# A nanobody against HypA, one swap at a time

The starting design is a 112-residue nanobody (VHH) modelled against the hydrogenase maturation nickel metallochaperone HypA from Corynebacterium diphtheriae. Every structure and binding change described here is computed, and none is measured.

Target sequence, possibly a single domain: MHELGLLSGVVSATESTIPSGKNRRVLRIALRVGARSGAIPEALEGAWPIASSGSACDGAELLIDFLDSIGGCNTVVLN

Starting nanobody, numbered sequentially along the chain: EVQLVESGGGLVQAGGSLRLSCVASGITIDDHLLAWYRQPPGNERDWVATIHDDKTAYADSVKGRFTVSRDNAKNTLYLQMNSLEPEDTATYYCWDFDNRIWGQGTLVTVSS

In silico complex, binder last:
């Protein structure tokens, strides 16, 4: 799984939670990543500025937590 | 065989400039997401800069001093480093997100 594709999905999912007609700025996103997902922490960090640019997540802090017992990813917006 | 090979590192005085190159072989890097990382002696590998198409992003510590670019005809990623400081001393690595490969690294030493 490419980190850009994963993070683009995170951005899309986050934006879908913003009510229609509202301009909300996302400040922080917590991302829980399974250790078996194939994602690399350094690569997620490097891809995030590109993935988030121009979106509601532009400039948002990405907090990454790698967990041994999950195979996928979870996103929590921490405004 | 797919490889990334960094070059251009060396010893430079503080305030100086260097340009690093990362030449890809066995693949084309057109439209790939590419980045530079660096590992200071005895420390973890840190993100430096990322480029995808016309978009670039930089770590705060290098903004305004470093410029990432690519030359698709030469299948090469570049890092122009200006106003170098001793804290920029590190082994610099290129990374291709699409192929998930690292280069071997090139050492930059900045003396005061």
């Amino acid at each position: 799984m490419h980190e850009l594709g994963l993070l683009s999905g995170v951005v899309s999912a986050t934006e879908s939670t913003i009510p229609s007609g509202k301009n909300r700025r996302v400040l922080r996103i917590a991302l829980r990543v399974g250790a078996r997902s194939g994602a690399i922490p350094e690569a997620l960090e490097g891809a995030w500025p590109i993935a988030s640019s121009g979106s509601a997540c532009d400039g948002a802090e990405l907090l990454i937590d790698f967990l041994d017992s999950i195979g996928g990813c979870n996103t929590v917006v921490l405004n | 065989e797919v490889q990334l090979v960094e070059s251009g590192g060396g010893l430079v005085q503080a305030g100086g400039s260097l340009r690093l190159s990362c030449v890809a072989s066995g693949i084309t890097i057109d439209d790939h997401l590419l980045a530079w990382y660096r590992q200071p002696p005895g420390n973890e590998r840190d993100w430096v800069a990322t480029i995808h198409d016309d978009k670039t992003a930089y770590a705060d510590s290098v903004k305004g001093r470093f410029t990432v670019s690519r030359d698709n005809a030469k299948n090469t990623l570049y890092l122009q480093m200006n106003s170098l400081e001793p804290e920029d001393t590190a082994t610099y690595y290129c990374w291709d997100f699409d192929n998930r490969i690292w280069g071997q690294g090139t050492l930059v030493t900045v003396s005061s």

The binder lies mostly along a helical stretch of the target, from E42 to I50. Its framework Y37 hydrogen-bonds to the backbone of target E42, while framework W47 covers target E45, G46 and P49. In CDR2, T50 hydrogen-bonds to the backbone of target G46 and touches I50, and A57 rests on target P49. L33 in CDR1 meets target L4 and I50.

In CDR3, W95 sits against target I40 and A43, and F97 against A43, G46 and A47. Binder R100 forms a salt bridge with target E3 and hydrogen-bonds to the backbones of target M1 and G38.

Each trial makes one swap in the parent sequence, meaning the best design so far.

## CDR3 and the target's N-terminus

Trial 1. If R100H is applied to the binder, predicted binding goes down. Histidine still touches and hydrogen-bonds to target E3, but the salt bridge and the backbone bonds to target M1 and G38 are gone. It is shorter than arginine and mostly uncharged at neutral pH, which probably explains the loss.

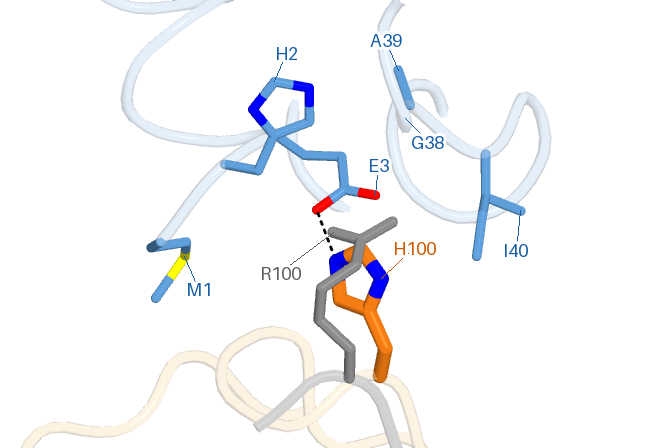
R100H beside target M1, H2, E3, G38, A39 and I40, with the old side chain gray, the new one orange and target residues blue. Here and below, any dashes link polar atoms that lie close in one sampled model; the text follows the consensus of the predictions, so the two can differ.

Trial 2. The modelled interface after D98Y is plausibly as stable as before. The aspartate only grazes target H2, whereas tyrosine lies against target M1. A chain terminus is often mobile, so this contact may be worth little. D98 stays.

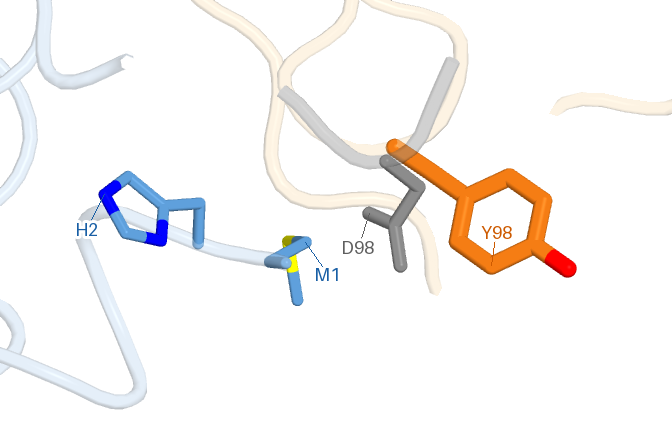
D98Y with target M1 and H2.

Trial 3. Applied to the parent sequence, R100I is predicted to disfavor binding strongly. The complex can no longer be placed reliably, so there are no new contacts to read. Isoleucine has no way to replace arginine's bonds to target E3, M1 and G38, the likely reason for the drop.

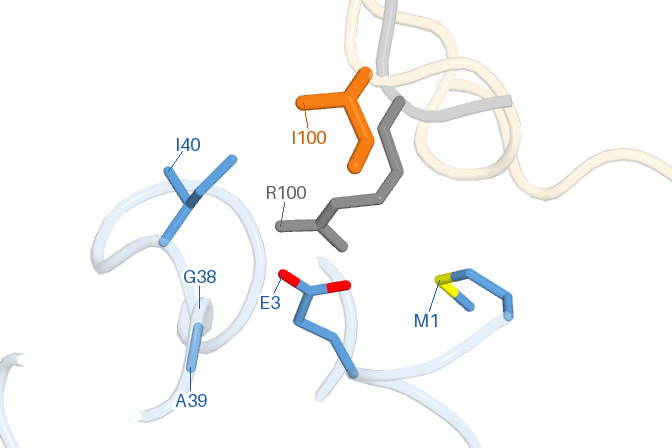
R100I near target M1, E3, G38, A39 and I40.

Trial 4. With F97T, predicted binding stays flat. Threonine gives up the ring's contacts with target A43, G46 and A47 and touches target M1 instead, as binder L33 now does too. These gains may offset the losses, but the parent keeps F97.

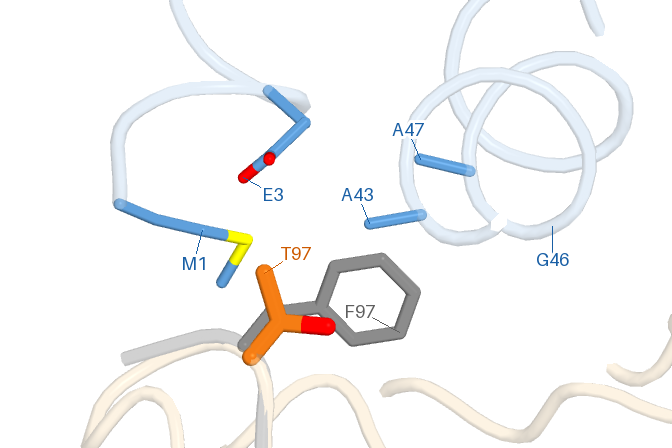
F97T among target M1, E3, A43, G46 and A47.

Trial 5. D98E leaves the computed interface about as stable as it was. The longer acid trades a faint touch on target H2 for contact with target M1, which binder F97 also picks up. As with tyrosine, reaching M1 from here brings no clear benefit, and the starting design remains the parent.

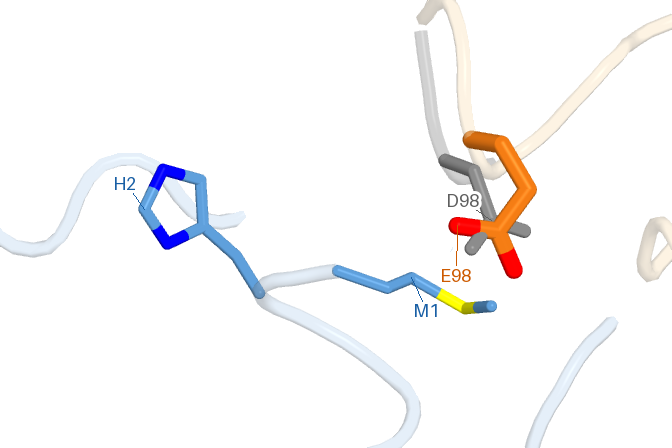
D98E next to target M1 and H2.

## CDR2 and the patch around target I50

Trial 6. Applied to the parent sequence, H52Y favors binding in the prediction. Histidine only brushes target L4 and I50, while tyrosine settles against both and reaches target M1. The larger ring probably covers these nonpolar side chains more fully. H52Y is carried forward.

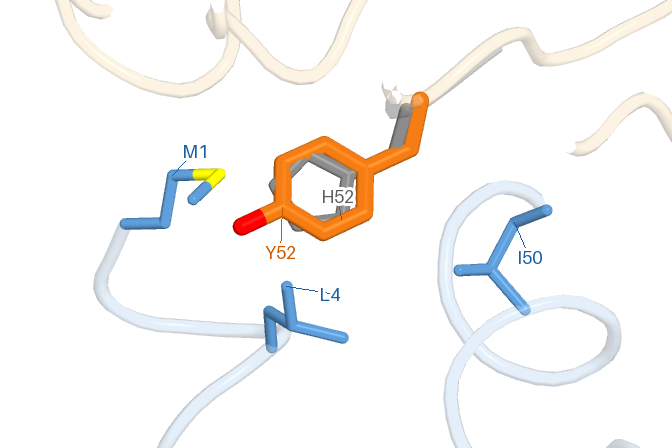
H52Y with target M1, L4 and I50.

Trial 7. If K55R is added, binding is expected to stay level. Both side chains lie against target I50, and arginine adds a hydrogen bond to its backbone. If that bond is exposed, it may do little more than replace one to water. The parent keeps K55.

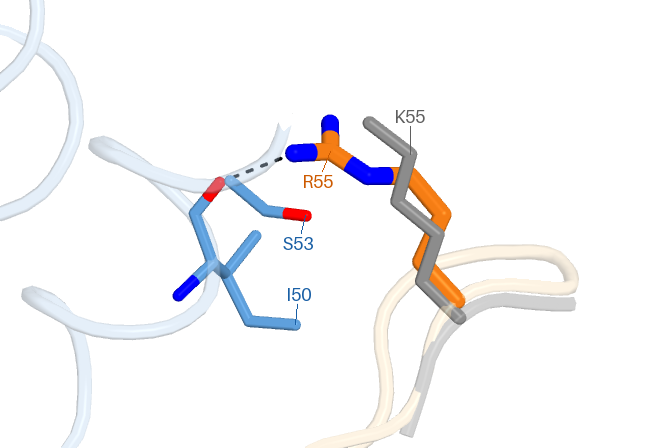
K55R beside target I50 and S53.

## The sites at target E3, P49 and A43

Trial 8. The modelled interface after R100N is plausibly far less stable. In the current parent, arginine bridges to target E3 and bonds to the backbone of target G38. With asparagine, no dependable arrangement emerges. A short, neutral amide seems unable to do the same job, despite being polar.

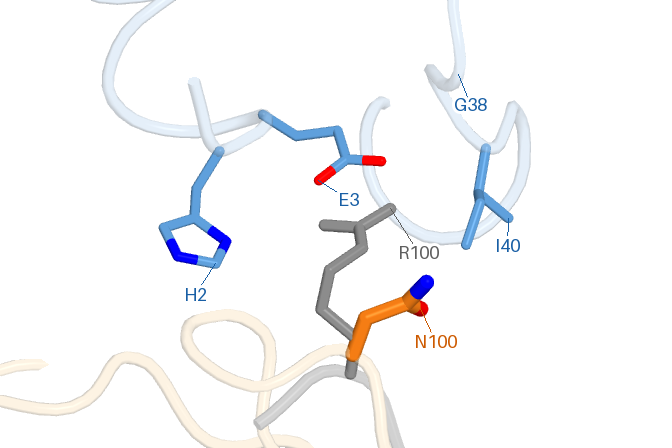
R100N near target H2, E3, G38 and I40.

Trial 9. On the same parent, A57L heavily disfavors predicted binding. Alanine's methyl group rests on target P49, while the leucine variant has no trustworthy docked position. Crowding against the target helix is a reasonable guess, though there are no contacts to confirm it.

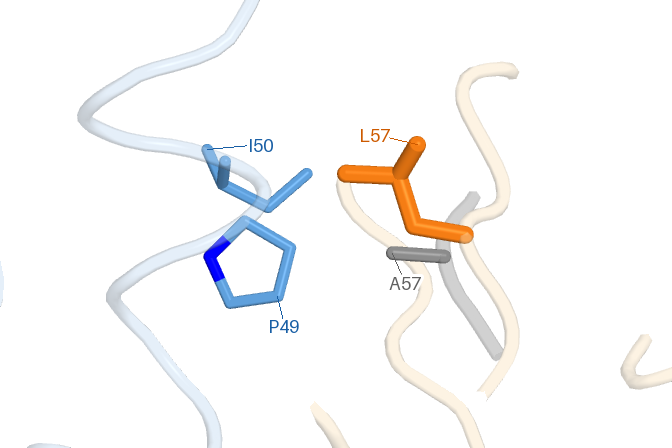
A57L with target P49 and I50.

Trial 10. If A57P is applied instead, predicted binding goes up. Proline keeps the contact with target P49 and adds one with target I50. Its compact ring supplies nonpolar surface close to the backbone and may also stiffen this part of the binder. A57P joins H52Y in the parent sequence.

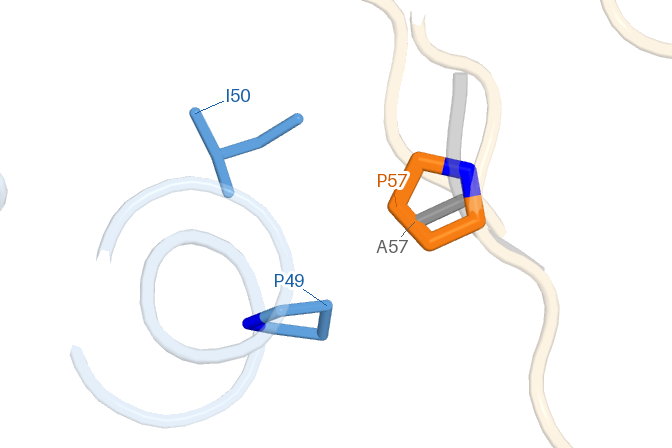
A57P against target P49 and I50.

Trial 11. After R100F, the computed interface looks much less stable, and the binder's placement becomes uncertain. Phenylalanine is large, but it can neither pair with the charge of target E3 nor hydrogen-bond to target G38. Bulk alone is apparently no substitute for arginine.

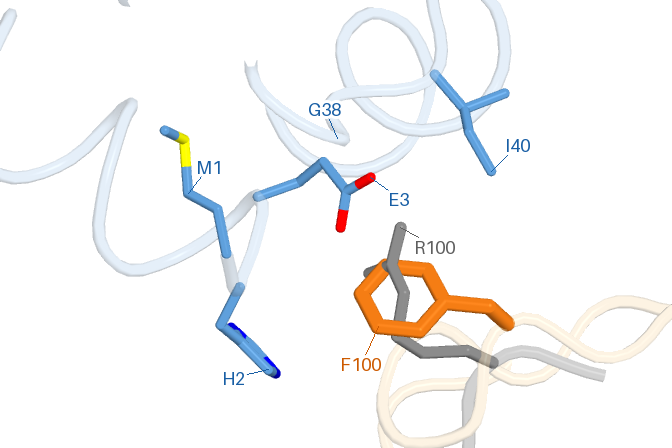
R100F near target M1, H2, E3, G38 and I40.

Trial 12. Applied to the parent sequence, F97L is predicted to disfavor binding. Of the ring's partners, target A43, G46 and A47, leucine keeps only A43. Binder L33 and D98 also lose touch with target M1. Threonine, tried on the starting design, gave up those helix contacts too but gained M1 contacts, so the combined loss may be what matters here.

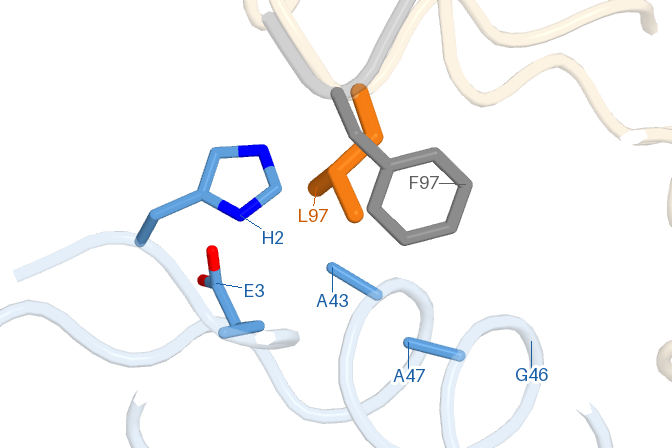
F97L among target H2, E3, A43, G46 and A47.

Trial 13. If R100D is applied, predicted binding falls sharply, with no credible docked complex. The swap removes the bonds to target E3 and G38 and would put a negative charge near the E3 carboxylate. Repulsion may contribute, although the neutral isoleucine, asparagine and phenylalanine also cause large drops.

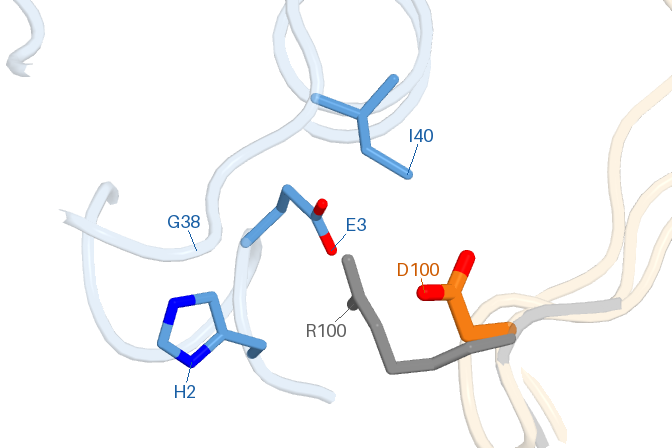
R100D, laid onto the earlier design's pose, with target H2, E3, G38 and I40.

## CDR1 and CDR2 over target L4 and the helix

Trial 14. The modelled interface after T50S is plausibly just as stable. Serine keeps both the hydrogen bond to the backbone of target G46 and the contact with target I50, suggesting that threonine's methyl group is dispensable. Elsewhere, binder L33 reaches target A47, binder R45 forms a salt bridge with target E42, and binder D98 leaves target M1. With no net gain, T50 stays.

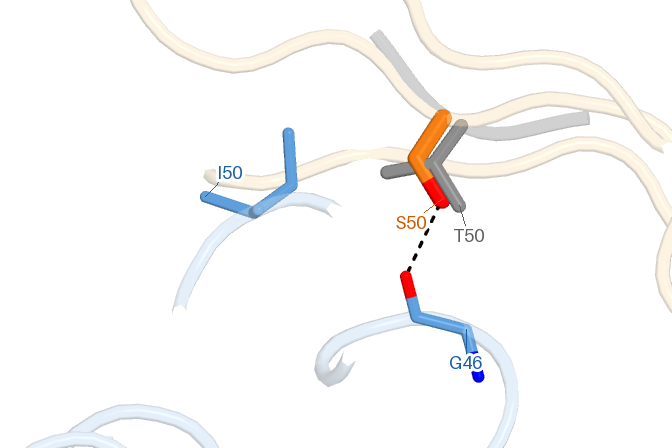
T50S with target G46 and I50.

Trial 15. Applied to the parent sequence, Y52M strongly disfavors computed binding. Tyrosine spans target M1, L4 and I50, but methionine holds only I50. Binder L33 also loses target L4, and binder K55 loses target I50. The broad ring may support the packing of its neighbors in a way that a flexible chain cannot.

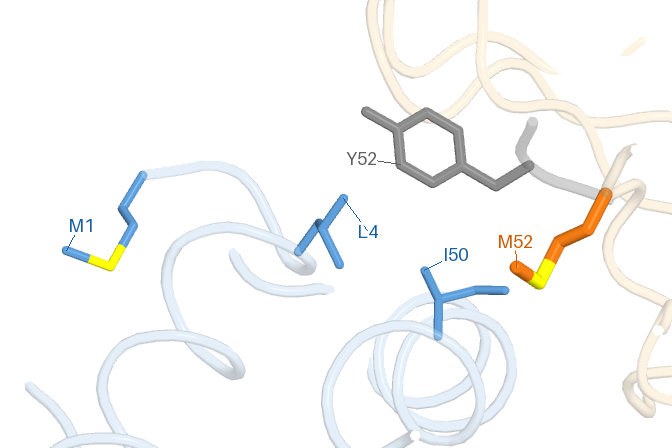
Y52M beside target M1, L4 and I50.

Trial 16. With L33M, predicted binding rises. In this parent, leucine touches target M1 and L4, and methionine keeps both while extending to target A47 and I50. Its longer, unbranched chain seems well suited to the space between the target's N-terminus and the helix. The parent sequence now carries L33M + H52Y + A57P.

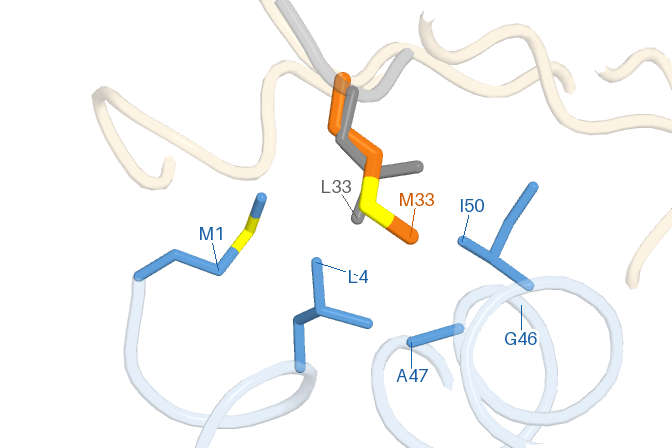
L33M among target M1, L4, G46, A47 and I50.

## CDR3 and CDR2 from target M1 to P49

Trial 17. D98P gives a modelled interface about as stable as the parent's. Proline turns a marginal contact with target M1 into a closer one. Tyrosine, glutamate and proline differ widely yet all make little difference, which suggests that this position bears little of the load. D98 is retained.

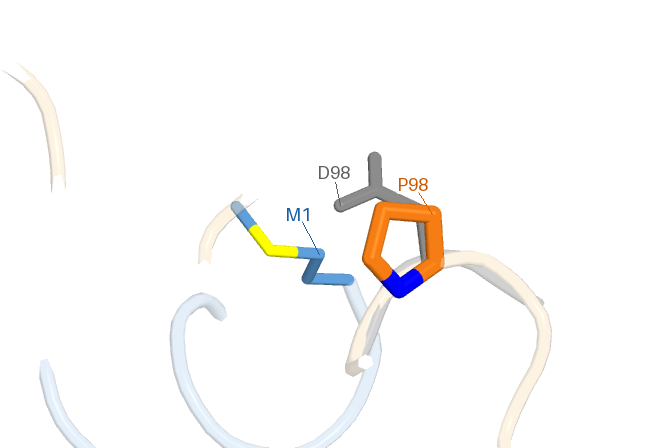
D98P next to target M1.

Trial 18. Applied to the parent sequence that now includes M33, F97L again disfavors predicted binding. This time leucine keeps target M1, A43 and G46 and loses only A47, while binder W95 gains target E42. The shared loss in both leucine trials is A47, but threonine lost that too without penalty, so the contacts do not fully explain the result.

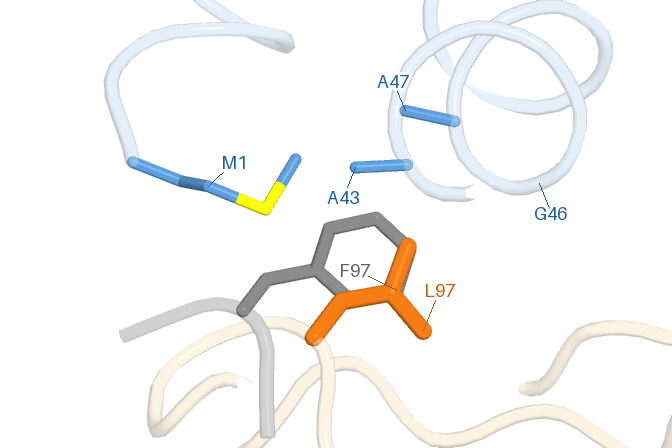
F97L with target M1, A43, G46 and A47.

Trial 19. If P57I is applied to the binder, binding is predicted to go down. Isoleucine touches the same target residues as proline, P49 and I50, so the contacts alone do not account for the decline. Together with the leucine result, it hints that this spot prefers a compact, constrained side chain. P57 stays.

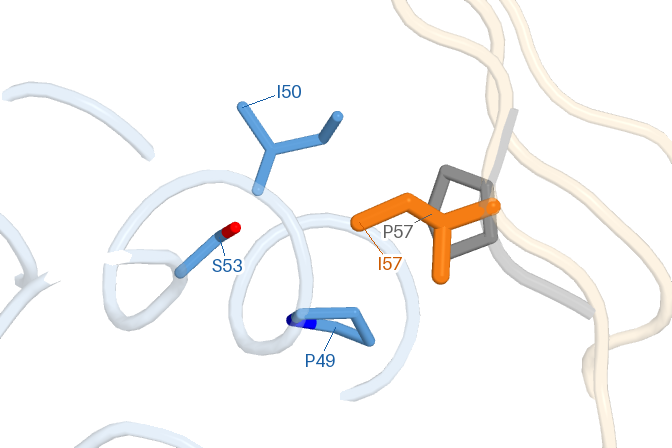
P57I beside target P49, I50 and S53.

## The whole interface

The best design is L33M + H52Y + A57P. It is predicted to bind far better than the starting design, though the modelled interface is only moderately confident.

Final nanobody: EVQLVESGGGLVQAGGSLRLSCVASGITIDDHMLAWYRQPPGNERDWVATIYDDKTPYADSVKGRFTVSRDNAKNTLYLQMNSLEPEDTATYYCWDFDNRIWGQGTLVTVSS

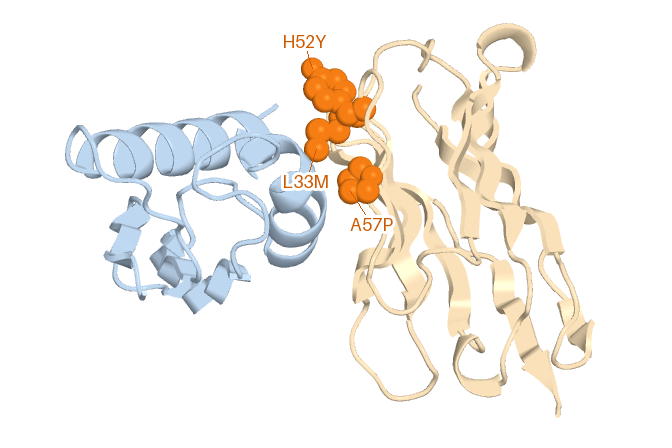
The whole final complex, with the target pale blue, the binder pale orange and the side chains that differ from the start as orange spheres.

The predictions favor fuller coverage of the target's nonpolar patch at L4, A47, P49 and I50, and all three retained swaps touch target I50. Each binder position prefers its own shape: a long, flexible methionine at 33, a broad tyrosine at 52 and a compact proline at 57. They disfavor methionine at 52 and branched aliphatic chains at 57.

They also favor keeping binder R100, whose long, positive side chain reaches both target E3 and the G38 backbone. Histidine, which keeps a hydrogen bond to E3, costs the least, while the nonpolar, short amide and acidic replacements cost far more.

Along the target helix, a small hydroxyl side chain at binder position 50 serves for the bond to the G46 backbone. At binder position 97, phenylalanine is favored over leucine, although threonine was tolerated in the starting design. Binder Y37, W47, W95 and W102 also contact the target in the final model, but were never varied. Extra contacts from binder positions 55 and 98 bring no clear predicted gain.